# Nanobody substitutions at the surface of a clostridial mRNA interferase

The starting design is a nanobody set against an mRNA interferase from Clostridia.

Target sequence: MAGRIYRGDLYYVDLEPVVGSEQGGLRPALIIQNNIGNFYSPTVIVAALSGRIETKAKMPTHHLIKANGRLEDDSLVLLEQIRTVDKSRLHEFAGHLNESDMLDVDKCLAISIALDKLYSSR

Starting nanobody: QVQLQESGGGLVQPGGSLRLSCSASGSFSKIKFAGWYRQALGKQRELVANILRRGRTYYIDSVKGRFTISRDNAKNMVYLQMNSLKPEDTAVYFCNAYLWGRSSSEEERHYWGQGTQVTVSS

Backbone model:
């Protein structure tokens, strides 16, 4: 069996076609779906990455991650730009985020989908 | 801004070879990755091969071992060497490039050429 897809994995993903302000084309993205879904569903949920790390306003739904060799550049994970994609859209593996990064991603995702009150009680 | 122009398409017999070229206007160093998509008559456009800024490559399984992608950053060129061509490789081949920004004033988007026809038939 081909390698499994895990939450926290980075892939280059083909996000065409898109509409409006959606980010399209081949882009690096982060797997944010839970691992039961990752193992058993034909689809995964991804958050897009951007190179615009020198923005003048920091969004609470963005998390900065460092380059890792396969991911060539420091990048922002955009937890407001999430999408369900078929696994066939996943191309080159680009690394895996550490636990500390994923804790921050979780907070950004919660803010993005209005679940942040659950995190504020902790 | 980037403009892309393909060349090198044509008619070739099965088993033959072609070399596609894609020239880019503008700064090629800002292009995070470049590649080739193809679209056969009546089908959706599909990724064929991709090359990252630092030279890492990706190929779909049906062309692996037969096609080689390369880039020459000094000449602002991307190439696709296609060997052992088969009738199923018949398609319009599109050059694609993804611009990767660092600041909020920089565009992050895909650019596409007009395409070049490759026909493999006896």
């Amino acid at each position: 069996m081909a390698g499994r897809i895990y939450r926290g994995d980075l892939y280059y993903v083909d996000l065409e076609p898109v509409v409006g302000s959606e980010q399209g084309g081949l882009r690096p993205a982060l797997i944010i779906q839970n691992n039961i879904g990752n193992f058993y569903s034909p689809t995964v949920i991804v958050a897009a990455l951007s190179g615009r790390i020198e923005t003048k306003a920091k969004m609470p739904t963005h998390h900065l991650i460092k380059a890792n060799g396969r991911l060539e550049d420091d990048s922002l994970v955009l937890l407001e730009q999430i999408r369900t994609v078929d696994k066939s859209r996943l191309h080159e593996f680009a690394g895996h985020l550490n636990e500390s990064d994923m804790l921050d991603v979780d907070k950004c995702l919660a803010i993005s989908i209005a679940l942040d009150k659950l995190y504020s009680s902790r | 801004q980037v403009q892309l122009q393909e060349s090198g398409g044509g008619l070739v017999q099965p088993g033959g070879s072609l070399r596609l070229s894609c020239s880019a206007s503008g700064s090629f160093s800002k292009i995070k990755f470049a590649g080739w998509y193809r679209q056969a008559l009546g089908k959706q456009r599909e990724l064929v091969a991709n090359i990252l800024r630092r030279g890492r490559t990706y190929y779909i399984d049906s062309v692996k071992g037969r096609f080689t992608i390369s880039r020459d950053n000094a000449k602002n060129m991307v190439y696709l060497q296609m060997n052992s061509l088969k009738p199923e490789d018949t398609a319009v081949y599109f050059c694609n490039a993804y611009l990767w920004g660092r600041s909020s004033s920089e565009e992050e988007r895909h650019y596409w050429g007009q395409g070049t026809q490759v026909t493999v038939s006896s």

Numbering is sequential along each chain, rather than by an antibody scheme. The nanobody's Phe33 (CDR1) rests on target Tyr12 and Leu26, CDR2 faces target Glu72, Asp73, His91 and Glu92, and CDR3 runs along target residues 24–28 and 49–55. Framework Tyr37 hydrogen-bonds to target Asp14.

All structures, and every gain, loss or lack of change described here, are computed estimates rather than measurements. Each candidate carries substitutions in the nanobody and is compared with the baseline, the best design so far.

## Contacts across the CDRs

The first candidate is Ser105Asp/His110Leu, in CDR3. Ser105 has no stable contact, while His110 hydrogen-bonds to the backbone of target Gly24 and Leu26. The pair is predicted to be very harmful, and no reliable complex emerges. Leucine cannot make those hydrogen bonds, which may matter in this pose.

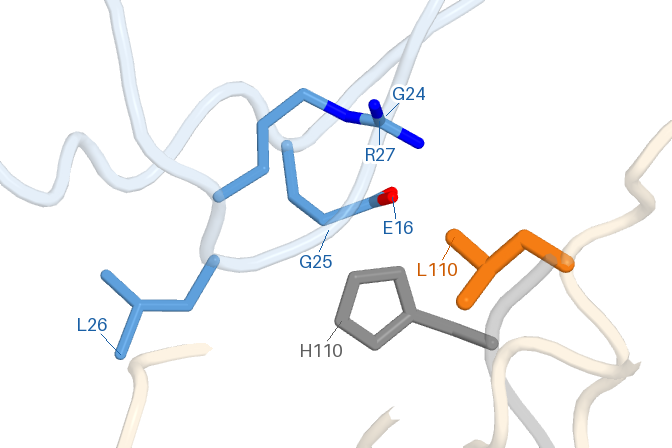
His110Leu near target Gly24, Gly25 and Leu26, with the old side chain gray, the new one orange and target residues blue. In every panel, a dashed line is a polar contact in that particular model; the text counts only contacts that most of the models share.

Phe33Trp/Arg54Lys alters the ring on target Tyr12 and Leu26 and a CDR2 residue lying against target Glu72. By the model, this candidate is far less likely to bind. Its placement is uncertain, so crowding by the larger ring is only a possibility.

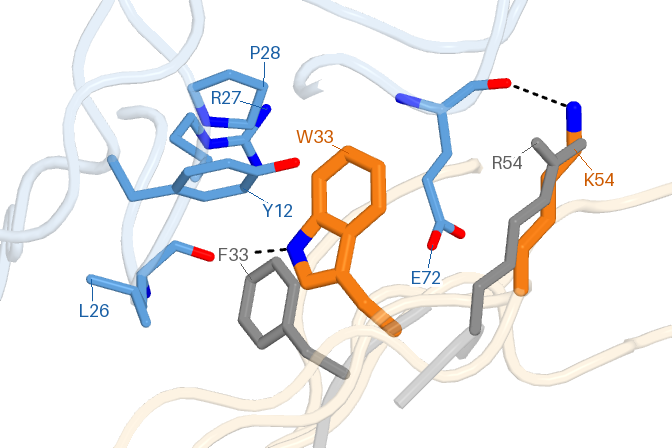
Phe33Trp/Arg54Lys near target Tyr12, Leu26 and Glu72.

In Tyr58Phe/Arg102Phe, the original tyrosine hydrogen-bonds to target His91, and the arginine forms a salt bridge with target Glu54. The change is predicted to be harmless and is not retained. Phe58 packs against target Tyr12, Leu26 and Glu92, while Phe102 finds no lasting partner. Both polar contacts seem dispensable, or else the new packing compensates.

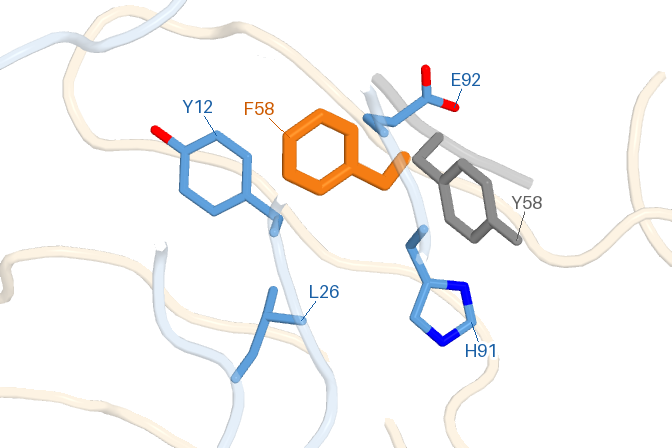
Tyr58Phe among target Tyr12, Leu26, His91 and Glu92.

## CDR2 and the middle of CDR3

Leu52Val/Arg53Lys/Gly101Lys changes a leucine touching target Tyr12 and Glu72, an arginine paired with target Asp73, and a glycine grazing target Gly51 and Arg52. It is predicted to destabilize the complex severely. No dependable pose remains to show why, though valine has less reach and Lys101 might repel target Arg52.

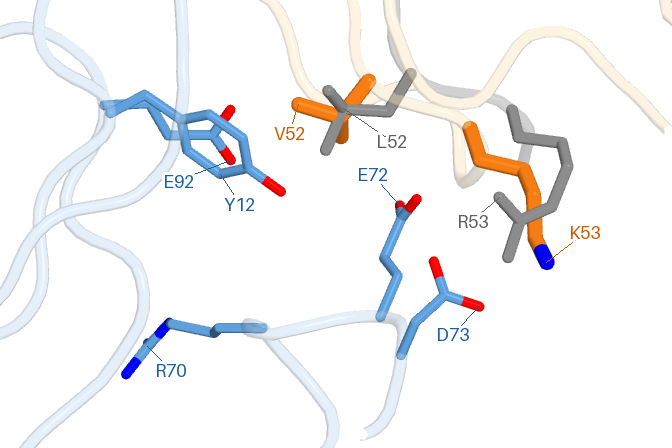
Leu52Val/Arg53Lys near target Tyr12, Glu72 and Asp73.

Arg102Ser/Ser103Val replaces the partner of target Ile53 and Glu54, along with a serine that only brushes the target. Predicted binding is much weaker, with no settled pose. Since Phe102 is tolerated alongside Phe58, the missing salt bridge is an incomplete explanation.

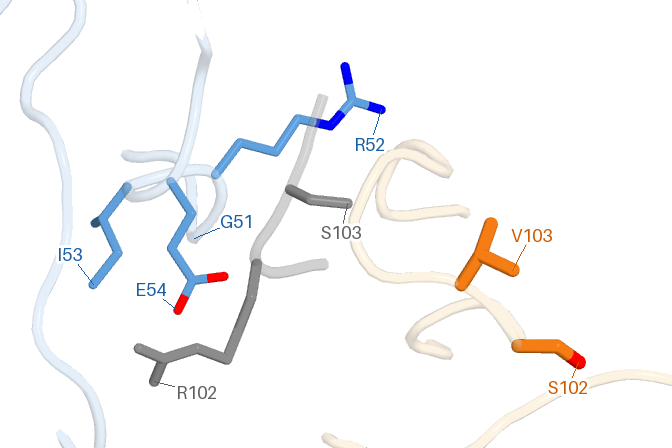
Arg102Ser/Ser103Val laid onto the baseline pose, beside target Arg52, Ile53 and Glu54.

Leu52Asn/Gly101Ile revisits the leucine on target Tyr12 and Glu72 and the glycine near target Gly51. The pair is predicted to be very harmful, and the model cannot place the nanobody reliably. Lost nonpolar packing or reduced loop flexibility could be responsible.

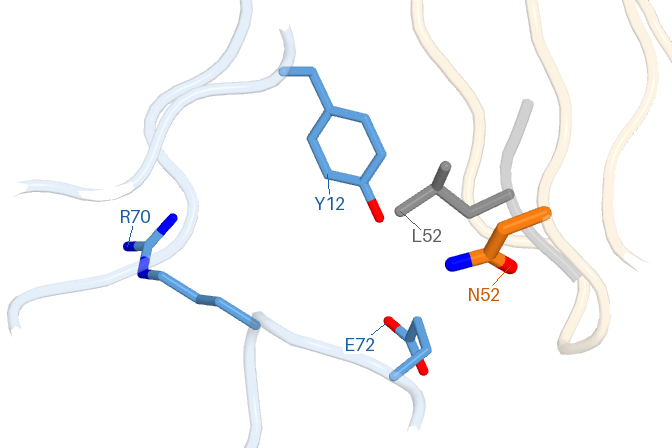
Leu52Asn near target Tyr12, Arg70 and Glu72.

Asn50Trp/Leu52Lys changes that leucine together with a CDR2 neighbor touching target Leu26. Predicted stability is about the same, so the baseline stays. Trp50 spreads over target Tyr12, Leu26, His91 and Glu92, and Lys52 forms a salt bridge with that glutamate. These gains may be offset as Tyr37 loses its hold on target Asp14.

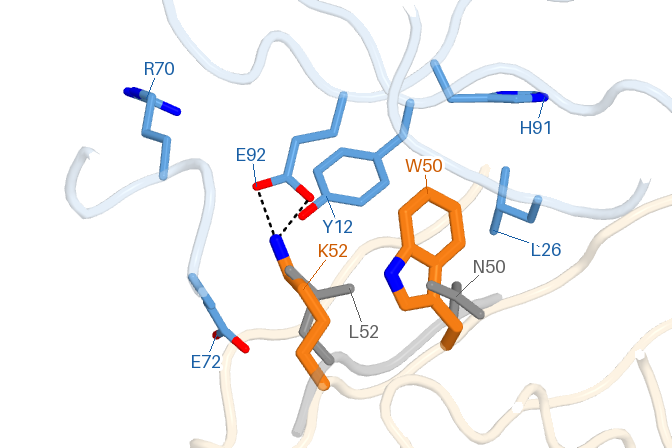
Asn50Trp/Leu52Lys among target Tyr12, Leu26, Glu72, His91 and Glu92.

## Around target Arg27 and the His91 patch

Tyr98Ile/Ser104Pro/Glu108Asp lies wholly in CDR3. Tyr98 rests on target Arg27, Ser104 on target Thr55, and Glu108 bonds to target Ser50, Gly51 and Arg52. The candidate is far less likely to bind, by the model, and has no trustworthy pose. The shorter aspartate may be unable to sustain the glutamate's network.

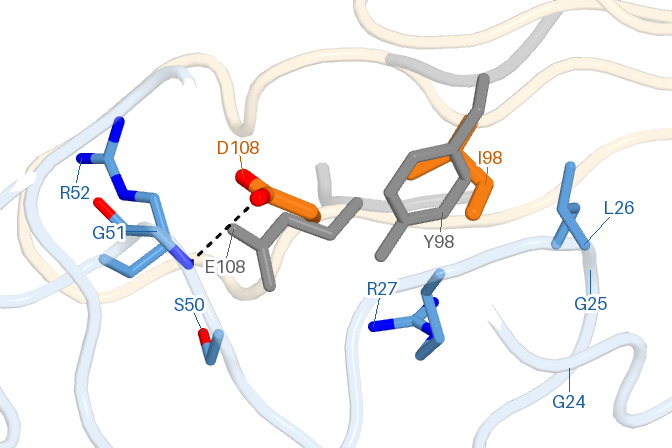
Tyr98Ile/Glu108Asp near target Arg27, Ser50, Gly51 and Arg52.

Tyr58Ile/Tyr98Ile/Ser104Pro repeats the substitutions facing target Arg27 and Thr55, now with one at the tyrosine bonded to target His91. It is predicted to stabilize the complex and becomes the baseline. The nanobody shifts: Ile58 packs on target Leu26, His91 and Glu92, Ile98 stays on target Arg27, and Pro104 meets target Glu54. Arg53 gains a hydrogen bond to the target Glu72 backbone. Nonpolar packing and a stiffer CDR3 may both contribute. The contrast with the preceding candidate suggests that Asp108 hurts, Ile58 helps, or both.

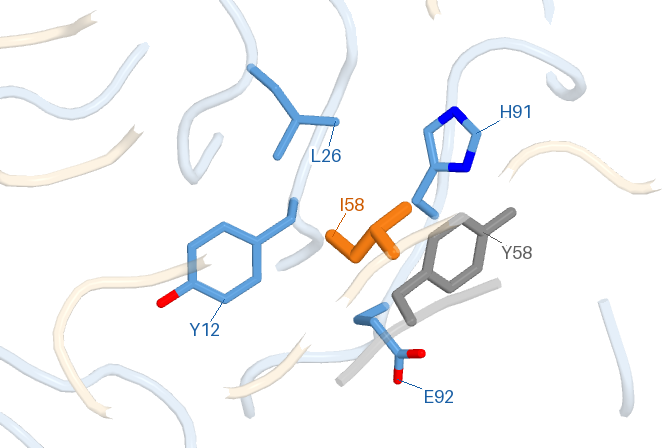
Tyr58Ile among target Tyr12, Leu26, His91 and Glu92.

Ile98Gln/Arg102Tyr replaces the isoleucine on target Arg27 and an arginine that now lacks a regular partner. The model predicts much weaker binding. Gln98 hydrogen-bonds to the target Leu26 backbone, Tyr102 grazes target Arg52, and the pose moves, taking Phe33 off target Arg27 and Pro28. Packing against that arginine may be worth more than the new bond.

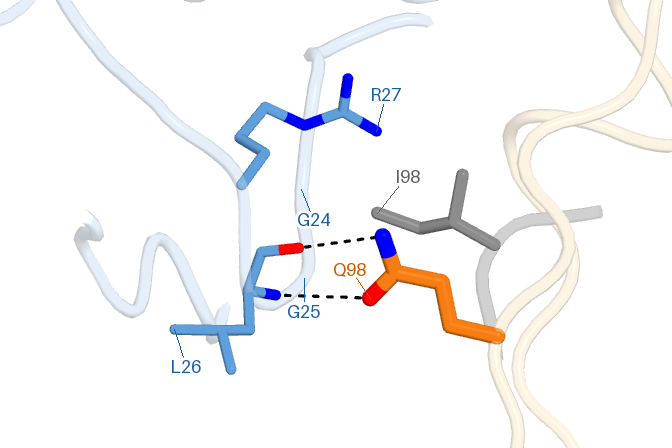
Ile98Gln beside target Gly25, Leu26 and Arg27.

Lys32Gln/Glu108Asp alters a CDR1 lysine resting on target Asp73 and the glutamate now bonded to target Arg27 and the Gly51 backbone. The pair is predicted to be harmful. Asp108 forms a salt bridge with target Arg27 and a hydrogen bond with target Ser50, but Gln32 scarcely reaches target Asp73. The pose also shifts, loosening Arg53 and Ile98, which may outweigh the new bonds.

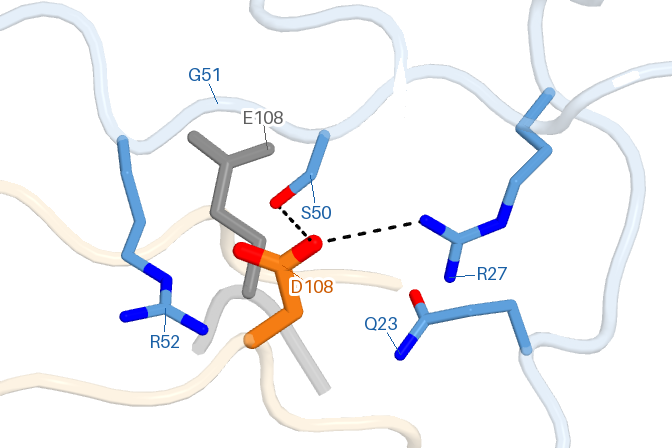
Glu108Asp near target Arg27, Ser50 and Gly51.

Leu52Gln/Ile58Met/Pro104Val changes residues touching target Tyr12 and Glu72, the His91 patch, and Glu54, respectively. A large destabilization is predicted. Gln52 hydrogen-bonds to target Tyr12 and Val104 pairs with the target Glu54 backbone, while Met58 misses target Glu92. Arg53 and Glu108 each lose a hydrogen bond, but the contacts do not readily explain so large a drop.

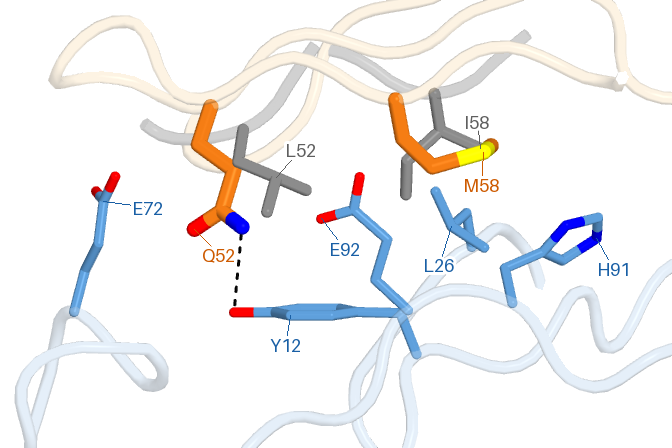
Leu52Gln/Ile58Met near target Tyr12, Leu26, Glu72 and His91.

Pro104Asp/Glu108Asp replaces the proline on target Glu54 and the glutamate reaching target Gly51. By the model, binding becomes less likely. Asp104 makes only glancing contact, and Asp108 again pairs with target Arg27 without reaching Gly51. Every candidate with Asp108 so far loses ground, suggesting that length matters, although it never appears alone.

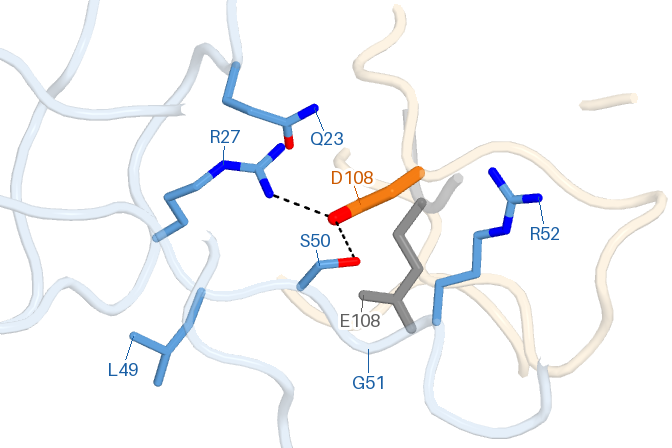
Glu108Asp near target Arg27, Ser50, Gly51 and Arg52.

## The Glu72 loop and the Gly24 loop

In Leu52Met/Arg53His/Glu107Leu, the original leucine touches target Tyr12 and Glu72, the arginine binds target Glu72 and Asp73, and the CDR3 glutamate brushes target Gln23. The candidate is predicted to bind more weakly. Met52 loses target Glu72, and Leu107 finds target Leu78. His53 offers target Asp73 a hydrogen bond in place of a salt bridge, possibly a poor trade even though Arg54 takes up the charge pairing.

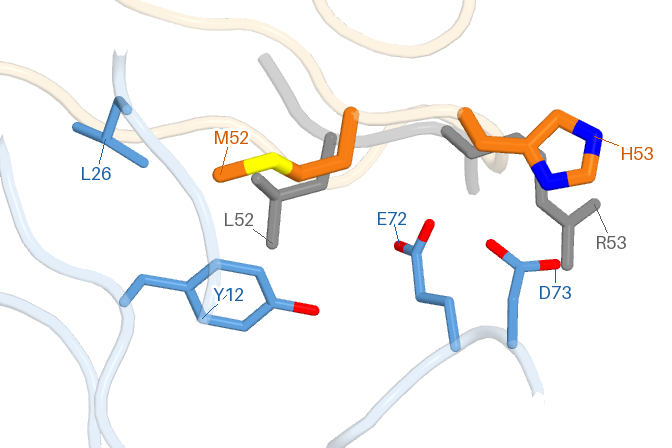
Leu52Met/Arg53His near target Tyr12, Glu72 and Asp73.

Asn50Leu/Arg56Tyr changes CDR2 residues touching target Leu26 and Arg70, respectively. It is predicted to be very harmful. Leu50 adds contact with target Tyr12, and Tyr56 hydrogen-bonds to target Arg70 and Glu92. However, Ile58 loses target Leu26 and His91, so the new side chains may displace useful packing.

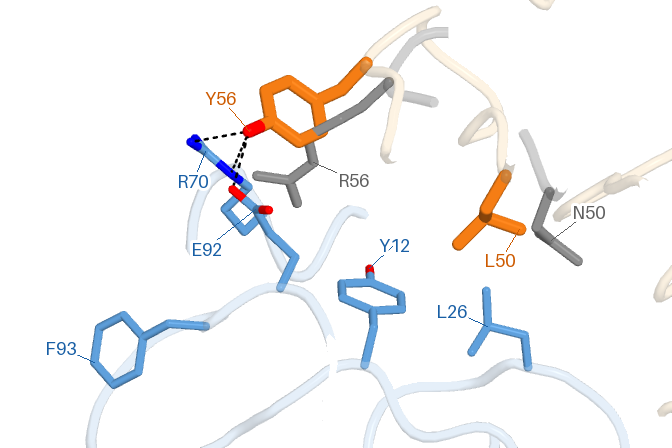
Asn50Leu/Arg56Tyr near target Tyr12, Leu26, Arg70 and Glu92.

Ser105Asp/His110Leu returns on the current baseline. Ser105 still has no stable partner, and His110 now touches target Val18 and Gly24, hydrogen-bonding to the latter's backbone. This time the pair is predicted to be helpful, and it is carried forward. Leu110 lies against target Gly24 and Gly25, Asp105 hovers near target Arg52, and Glu107 gains a salt bridge with target Lys56. The reversal suggests that the shifted pose depends less on the histidine's hydrogen bonding.

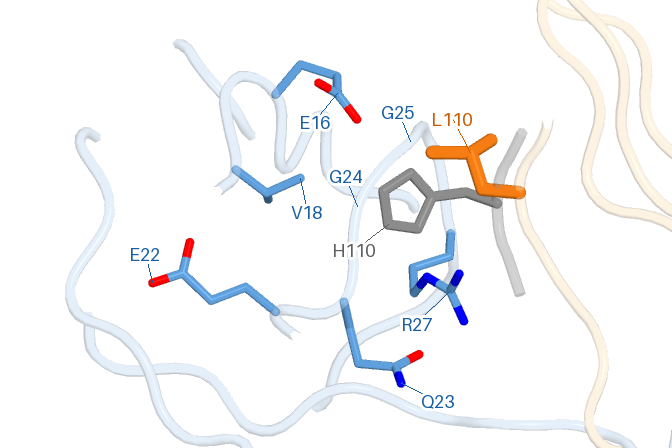
His110Leu near target Val18, Gly24 and Gly25.

Leu52Asn/Arg54Pro alters the leucine on target Tyr12 and Glu72 and the arginine whose backbone bonds to that glutamate. The pair is predicted to destabilize the complex. Asn52 hydrogen-bonds to target Glu72 but leaves Tyr12, and the backbone bonds from positions 53 and 54 disappear. Proline has no amide hydrogen to donate, which probably contributes.

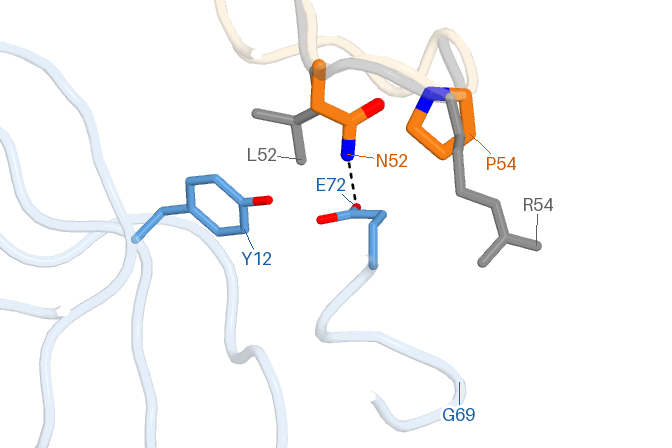
Leu52Asn/Arg54Pro near target Tyr12 and Glu72.

## The interface as a whole

The best design carries Tyr58Ile/Tyr98Ile/Ser104Pro/Ser105Asp/His110Leu. It is predicted to bind far more tightly than the starting design, with a confidently modelled interface.

Its sequence: QVQLQESGGGLVQPGGSLRLSCSASGSFSKIKFAGWYRQALGKQRELVANILRRGRTIYIDSVKGRFTISRDNAKNMVYLQMNSLKPEDTAVYFCNAILWGRSPDEEERLYWGQGTQVTVSS

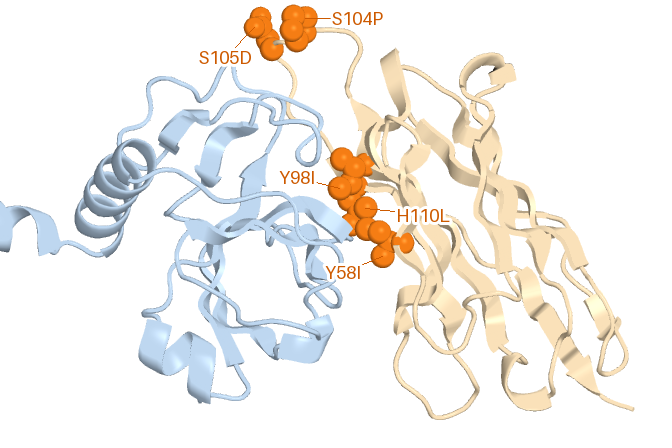
The final complex, with the target pale blue, the nanobody pale orange and side chains that differ from the start as orange spheres.

The predictions favor nonpolar side chains over the target's central surface: Phe33 on target Tyr12, Arg27 and Pro28, Leu52 on target Tyr12, Ile58 on target Leu26 and His91, and Ile98 on target Arg27. In the shifted pose, they also favor Leu110 against the target's Gly24 loop, together with Asp105.

Around this core, the favored design matches charges. Arg53 pairs with target Asp73, Arg56 with target Glu92, Glu107 with target Lys56, and Glu108 with target Arg27 while also reaching the Gly51 backbone. Tyr37 holds target Asp14, Pro104 sits on target Glu54, and the CDR2 backbone bonds to target Glu72.

The predictions argue against shortening Glu108, replacing Gly101 with a large residue, placing proline at 54, or trading packing at 52 and 98 for a polar amide. Because substitutions come in groups, these preferences are inferences, and one pair can have opposite predicted effects on different baselines.